# A nanobody against a DUF2249 protein, substitution by substitution

Our target is a bacterial protein containing DUF2249, a domain of unknown function. The site we'll look at is a largely helical surface, where hydrophobic and acidic side chains lie near a short loop.

Here is the target: MGVRADRPAALTSVTPRHLTLDVRGMEPPEPLERVLETIGDFRPGDTLRLVIDCEPRPLFRILAQNGYAWRVDPGTSSRFEITIGVRDDAGEPQR

And here is the starting nanobody: EVQLVESGGGVVQPGGSLRLSCVASRIRYRLFPVAWYRQTPGNQRDWLATIPLARAPKYADSVKGRFTVSRDNAKNTVYLQMNSLRPEDTALYYCRDEVFDYWGQGTLVTVSS

Predicted structure:
Amino acid sequence: MGVRADRPAALTSVTPRHLTLDVRGMEPPEPLERVLETIGDFRPGDTLRLVIDCEPRPLFRILAQNGYAWRVDPGTSSRFEITIGVRDDAGEPQR
Amino acid sequence: EVQLVESGGGVVQPGGSLRLSCVASRIRYRLFPVAWYRQTPGNQRDWLATIPLARAPKYADSVKGRFTVSRDNAKNTVYLQMNSLRPEDTALYYCRDEVFDYWGQGTLVTVSS
């Protein structure tokens, strides 16, 4: 009866997703809708690189309220690239 | 048109339970950041609970321990489980999308002996 040992049931091996969404040329509110559709099922480790030419201030408030973190960088071909992921302490406050 | 739809309201005796549902009519829209409110005649809508996208739910003190909010992402449905119901819980119950400010039409809950 030669079968390889299975992985422990308490551990899962899920590869993080690293997605890109370019919303340039979209009319409001579509960029916000597309971001929310994309990140809504994110697990810790998943990221979205958002390519955008306008600073999306309403998005930041929504992200903070919903347990996400982000970093704004200058884009290579856009004015901004924003990296979005699940915040480390989404369930509880930490210092 | 896109609209949130509440269901599950009804008449129940004190101490009973009900589960309310909130669902969107369109597949593209996801109901992740949803809040529940209730309204009695002559009063403002009272916030009860919020379920964010990636954070634990939050509850008003008046319902903490009795009400539980949850979601099923595969069905785009948010639930409000209401236990240990009291006559003062009699109200019209609404769900609200906290991002785009969409409201449902409400579902009536009546708690009476």

Numbering runs sequentially along each chain, with no antibody scheme. At the outset, the binder's CDR1 meets target E37, G40 and N66, its CDR2 lies along target N66 to Y68, and its CDR3 covers the patch around target L32. Every structure and every verdict on binding here comes from computation, and nothing is measured.

## R28K and F100L

We begin with two substitutions in the binder. R28 forms a salt bridge with target E37, and F100 rests on target P29, L32 and E33. The predicted outcome for binding is a decline, so the starting design remains the current lead. The candidate has no reliable pose, and we can't tell which substitution is responsible.

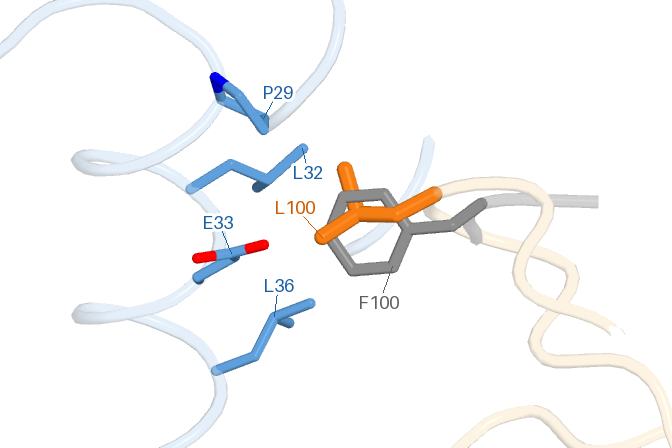
F100L beside target P29, L32, E33 and L36, with the old side chain gray, the new one orange and the target blue. The close-ups each come from a single predicted structure, whose polar contacts are dashed; a bond that most other predictions lack is treated as absent in the text.

## P33Q and L53R

Binder P33 lies against target N66. Binder L53 touches target N66 and Y68, and its backbone hydrogen-bonds to N66. Owing to this pair, the complex is predicted to strengthen, and the candidate becomes the current lead.

Q33 only grazes the target. R53 keeps the backbone bond and adds a hydrogen bond to the backbone of target G40, a plausible source of the gain. Binder R26 also picks up a salt bridge with target E37.

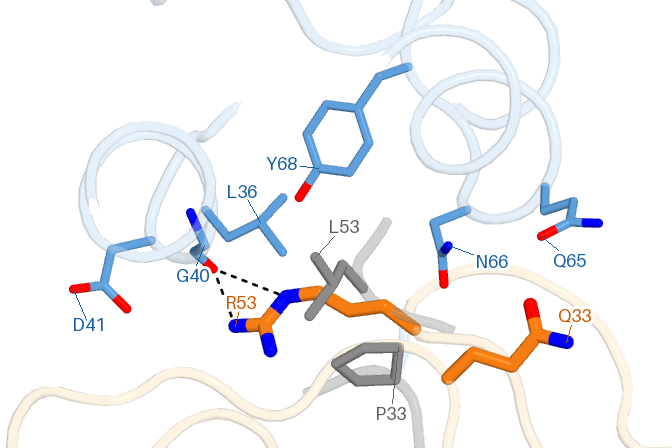
L53R and P33Q near target G40, Q65, N66 and Y68.

## R53L

Now binder R53, which links target G40 and N66, returns to leucine while Q33 stays. The direction for predicted binding is downward. Leucine keeps only the backbone bond to target N66, and binder R26 loses target E37. This candidate isolates the arginine, and suggests its value lies in donating a hydrogen bond to the target's backbone, which a hydrocarbon side chain cannot do.

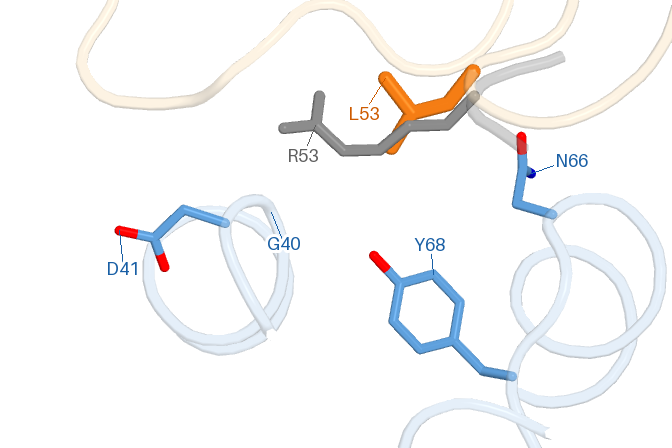
R53L beside target G40, D41, N66 and Y68.

## R26V and F32S

Binder R26 pairs with target E33 and E37, while binder F32 nestles among target L36, I39, G40, N66 and Y68. Relative to the current lead, predicted affinity falls sharply. No dependable pose emerges. A charge and a large hydrophobic ring disappear together, and either loss could matter.

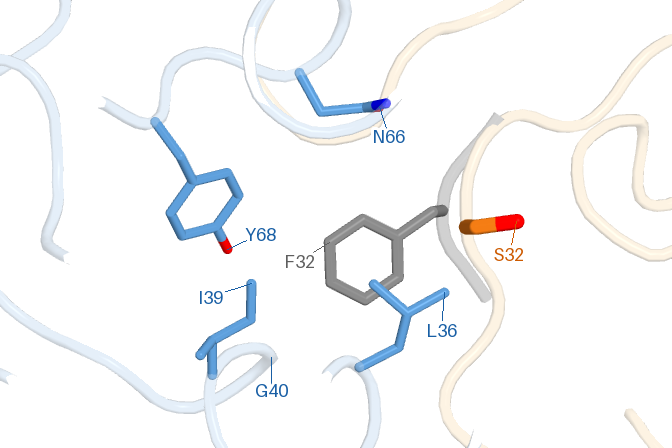
F32S laid onto the earlier design's pose, among target L36, I39, G40, N66 and Y68.

## R30Y and R53I

Here we replace binder R30, which forms a salt bridge with target D41, and binder R53, with its bond to target G40. The computed result is a decline in binding. Y30 lies against target G40 and D41, and I53 against target G40, N66 and Y68. So both still touch, but packing apparently doesn't make up for the lost polar interactions.

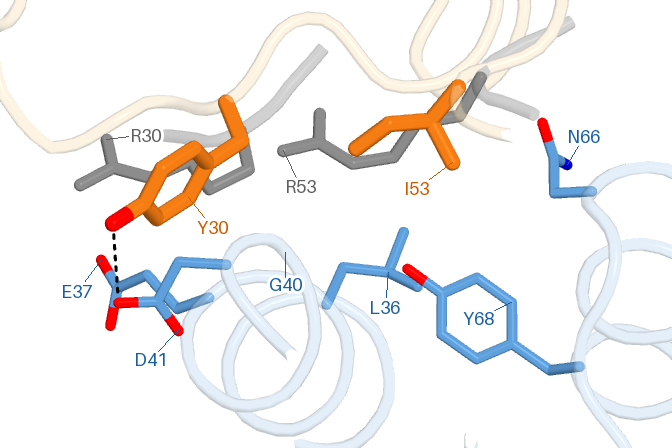
R53I and R30Y near target G40, D41, N66 and Y68.

## R28I and R30H

In the current lead, binder R28 just brushes target E37, and binder R30 pairs with target D41. With these substitutions, the modelled complex weakens greatly. I28 rests on target E37 and H30 on target E37 and G40, but the salt bridges from binder positions 26 to E37 and 30 to D41 are gone. Removing two positive charges probably suits this acidic helix poorly.

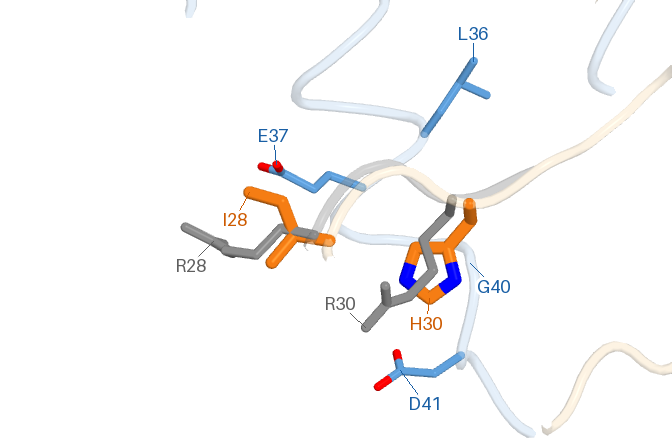
R30H and R28I beside target L36, E37, G40 and D41.

## F32L and R53P

Binder F32 fills the space between target L36 and Y68, and binder R53 bonds to target G40 and N66. Predicted binding heads steeply downward, and the candidate finds no trustworthy pose. Leucine is smaller than the ring it replaces, and proline has neither a backbone NH nor a side-chain donor. Either could explain the result.

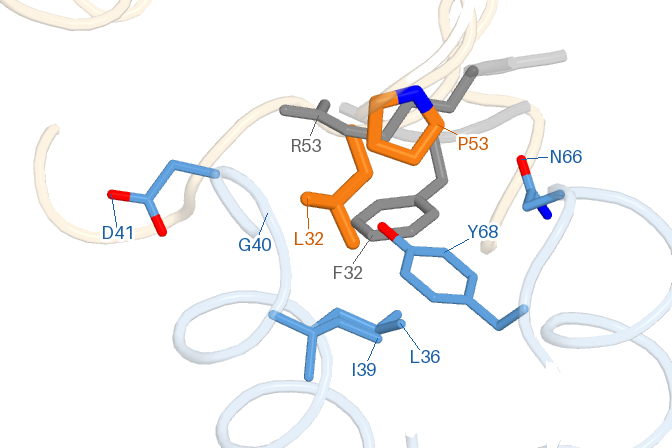
F32L and R53P near target L36, I39, G40, N66 and Y68.

## F100P

This time only binder F100 changes, the ring covering target P29, L32, E33 and L36. Expected affinity drops far below that of the current lead. There's no reliable pose to inspect, but proline would cover much less of this patch and might also distort CDR3.

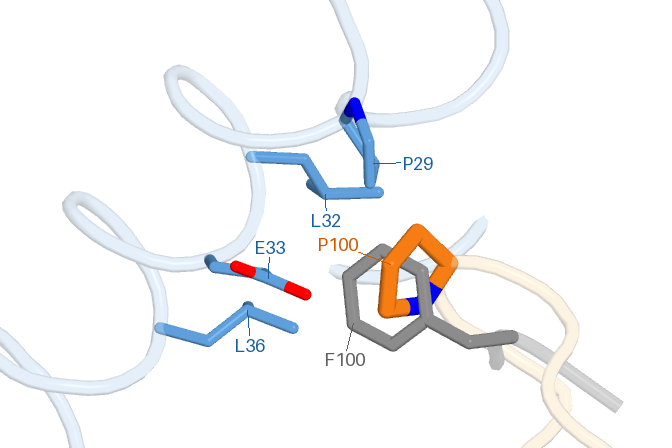
F100P beside target P29, L32, E33 and L36.

## F100V

The same binder ring, on the same patch around target L32, now becomes valine. The predicted outcome is a large decline, again without a settled pose. Valine is hydrophobic and lacks proline's backbone constraint, so greasiness alone seems insufficient. The position probably needs a broad side chain.

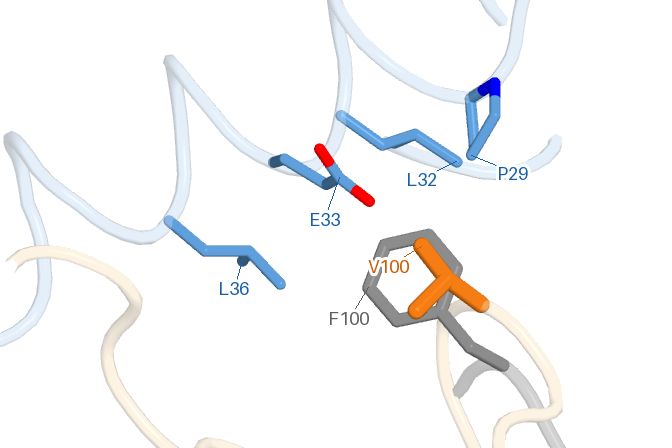
F100V beside target P29, L32, E33 and L36.

## R30K and P52G

Binder R30 holds its salt bridge with target D41, and binder P52 sits against target N66. Owing to these substitutions, the complex is predicted to strengthen, and we carry both forward.

K30 keeps the positive charge but now lies on target E37 and G40, while G52 scarcely reaches target N66. Binder R28 settles onto target E37, and binder A54 onto target N66. Other contacts are lost, though, and the balance doesn't clearly explain the gain.

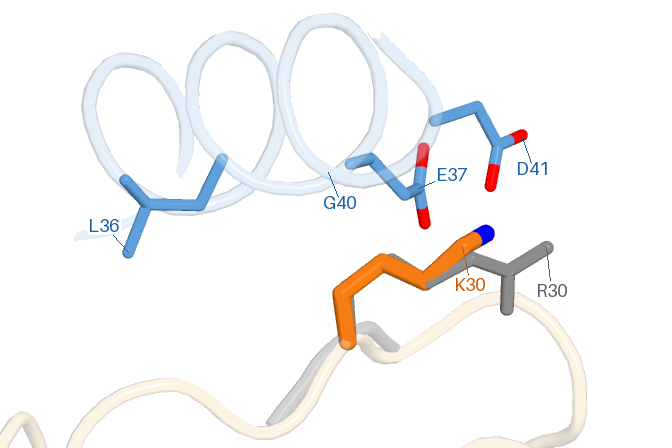
R30K beside target L36, E37, G40 and D41.

## Y29G and R53M

Binder Y29 makes only glancing contact with target E37, whereas binder R53 bonds to target G40 and N66. For modelled binding, the direction is down. The pose shifts: G29 has no lasting contact, and M53 lies among target L36, I39, N66 and Y68 without the bond to G40. That fits the other replacements of R53, although the glycine may contribute by loosening CDR1.

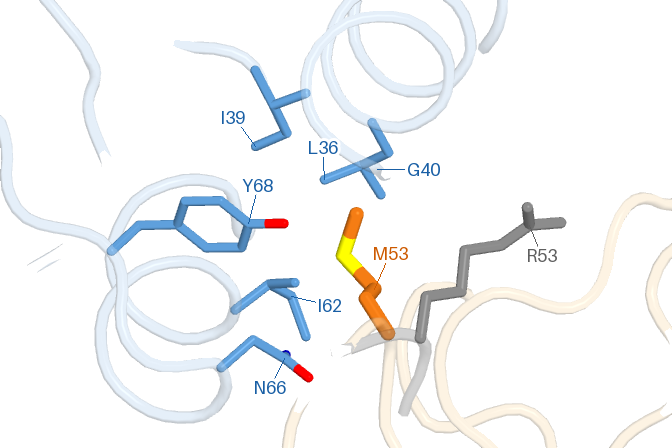
R53M with the old binder laid onto the new pose, near target L36, I39, G40, N66 and Y68.

## R26G and V99S

At this point binder R26 pairs with target E33, and binder V99 touches target I62. Against the current lead, predicted affinity decreases steeply. G26 loses touch with the target, while S99 still meets target I62, now setting a polar hydroxyl near a hydrophobic side chain. Both look costly, and we can't separate them.

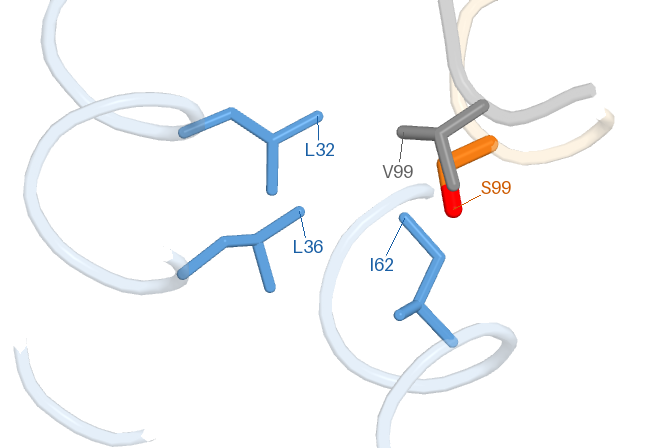
V99S beside target L32, L36 and I62.

## A54L

We make a single substitution at binder A54, which rests on target N66. The predicted outcome is an improvement, giving us a new current lead.

L54 reaches target Y68 and V86, and forms a backbone-to-backbone hydrogen bond with target N66. Binder Q33 and R55 gain hydrogen bonds too, though binder R26 loses target E33. Leucine likely fills a hydrophobic spot that alanine leaves open, steadying CDR2.

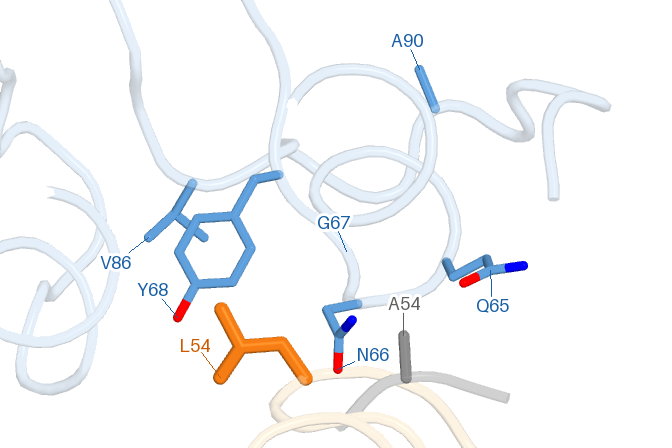
A54L near target N66, G67, Y68 and V86.

## F32N and F100L

Now two binder rings change: F32, seated between target L36 and Y68, and F100, on target L32 and E33. As a result, the computed complex weakens severely, and no convincing pose remains. This agrees with the earlier candidates that shrink either ring, though it doesn't apportion the damage.

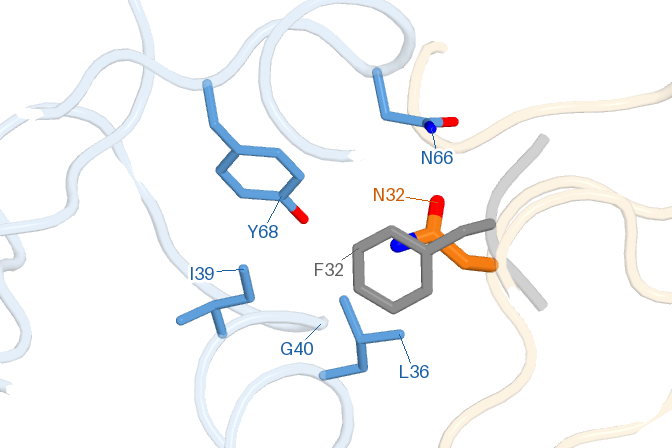
F32N among target L36, I39, G40, N66 and Y68.

## G52P and F100W

Binder G52 skims target Q65 and N66, and binder F100 covers target L32 and E33. Predicted binding moves upward, and this candidate becomes the current lead.

The restored P52 sits against target N66, and W100 extends to target P29 while keeping L32 and E33. A broader ring fits what we've inferred about that patch, but proline may also help by stiffening CDR2, so neither gets sole credit.

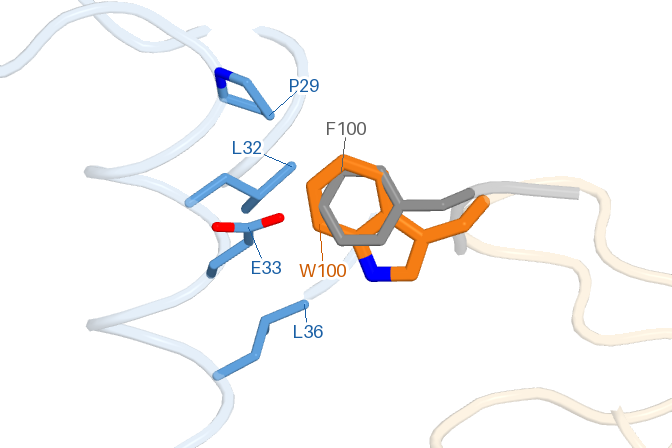
F100W beside target P29, L32, E33 and L36.

## P52Q and R55H

Binder P52 touches target N66. Binder R55 lies on target N66 and G67 and bonds to the backbone of target A64, close to the like charge of target R87. Compared with the current lead, expected affinity is much lower.

Q52 bonds to the backbone of target Q65, and H55 to that of target G67. The charge repulsion goes, but so do the A64 bond and binder Q33's bond to target N66. The contacts don't readily explain so large a drop.

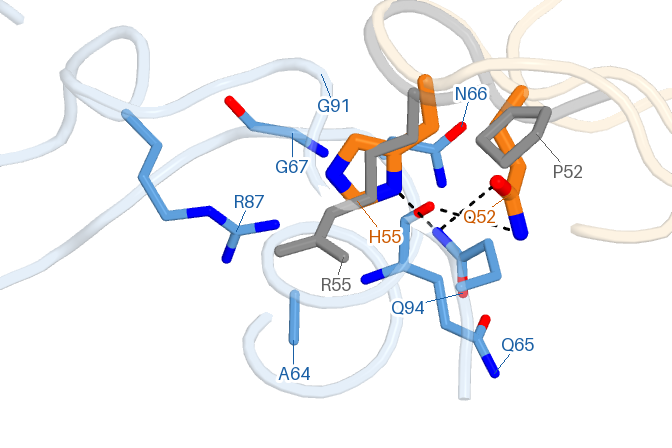
R55H and P52Q near target A64, Q65, N66, G67 and R87.

## P52Y and L54Y

Tyrosines replace binder P52, beside target N66, and binder L54, which touches target Y68 and V86 and makes backbone bonds with target N66 and G91. The predicted outcome is a large decline.

Y52 still meets target N66. Y54 adds a bond to the backbone of target F42 and reaches target P93, but loses the G91 bond. Binder K30 loses its backbone bond to target E37, and binder R53 no longer packs against target N66. Perhaps the bulky rings unsettle their neighbors.

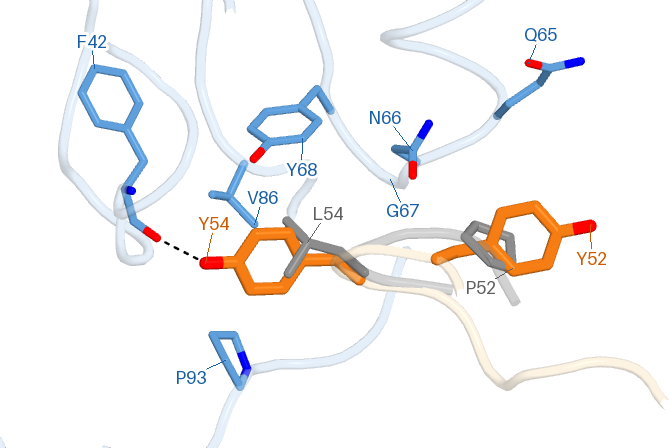
L54Y and P52Y near target F42, N66, Y68, V86 and P93.

## The resulting design

The best design overall is the candidate from G52P and F100W. It differs from the start by R30K, P33Q, L53R, A54L and F100W, and is predicted to bind far better, with a confidently modelled interface.

Its sequence is: EVQLVESGGGVVQPGGSLRLSCVASRIRYKLFQVAWYRQTPGNQRDWLATIPRLRAPKYADSVKGRFTVSRDNAKNTVYLQMNSLRPEDTALYYCRDEVWDYWGQGTLVTVSS

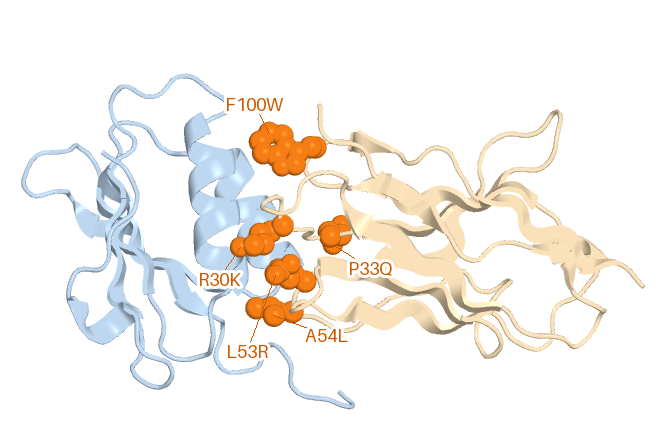
The whole final complex, with the target pale blue, the binder pale orange and side chains that differ from the start as orange spheres.

## What this target wants from a binder

The predictions favor aromatic rings in two places: binder F32 among target L36, I39 and Y68, and phenylalanine or tryptophan at binder position 100, over target P29, L32 and E33. Beside the latter, binder V99 supplies a hydrophobic contact with target I62.

They favor positive charge in CDR1, where binder R28 and K30 finish paired with target E37 and D41. In CDR2, they favor arginine at 53, reaching the backbone of target G40, and leucine at 54, against target Y68 and V86. The backbones of both residues bond to target N66, and a compact proline or glycine suits binder position 52.

What should we avoid? The predictions argue against shrinking either ring, putting a nonpolar residue at binder position 53, stripping positive charge from CDR1, or crowding position 52. Only the preferences at 53, 54 and 100 are tested by single substitutions, so hold the others more loosely.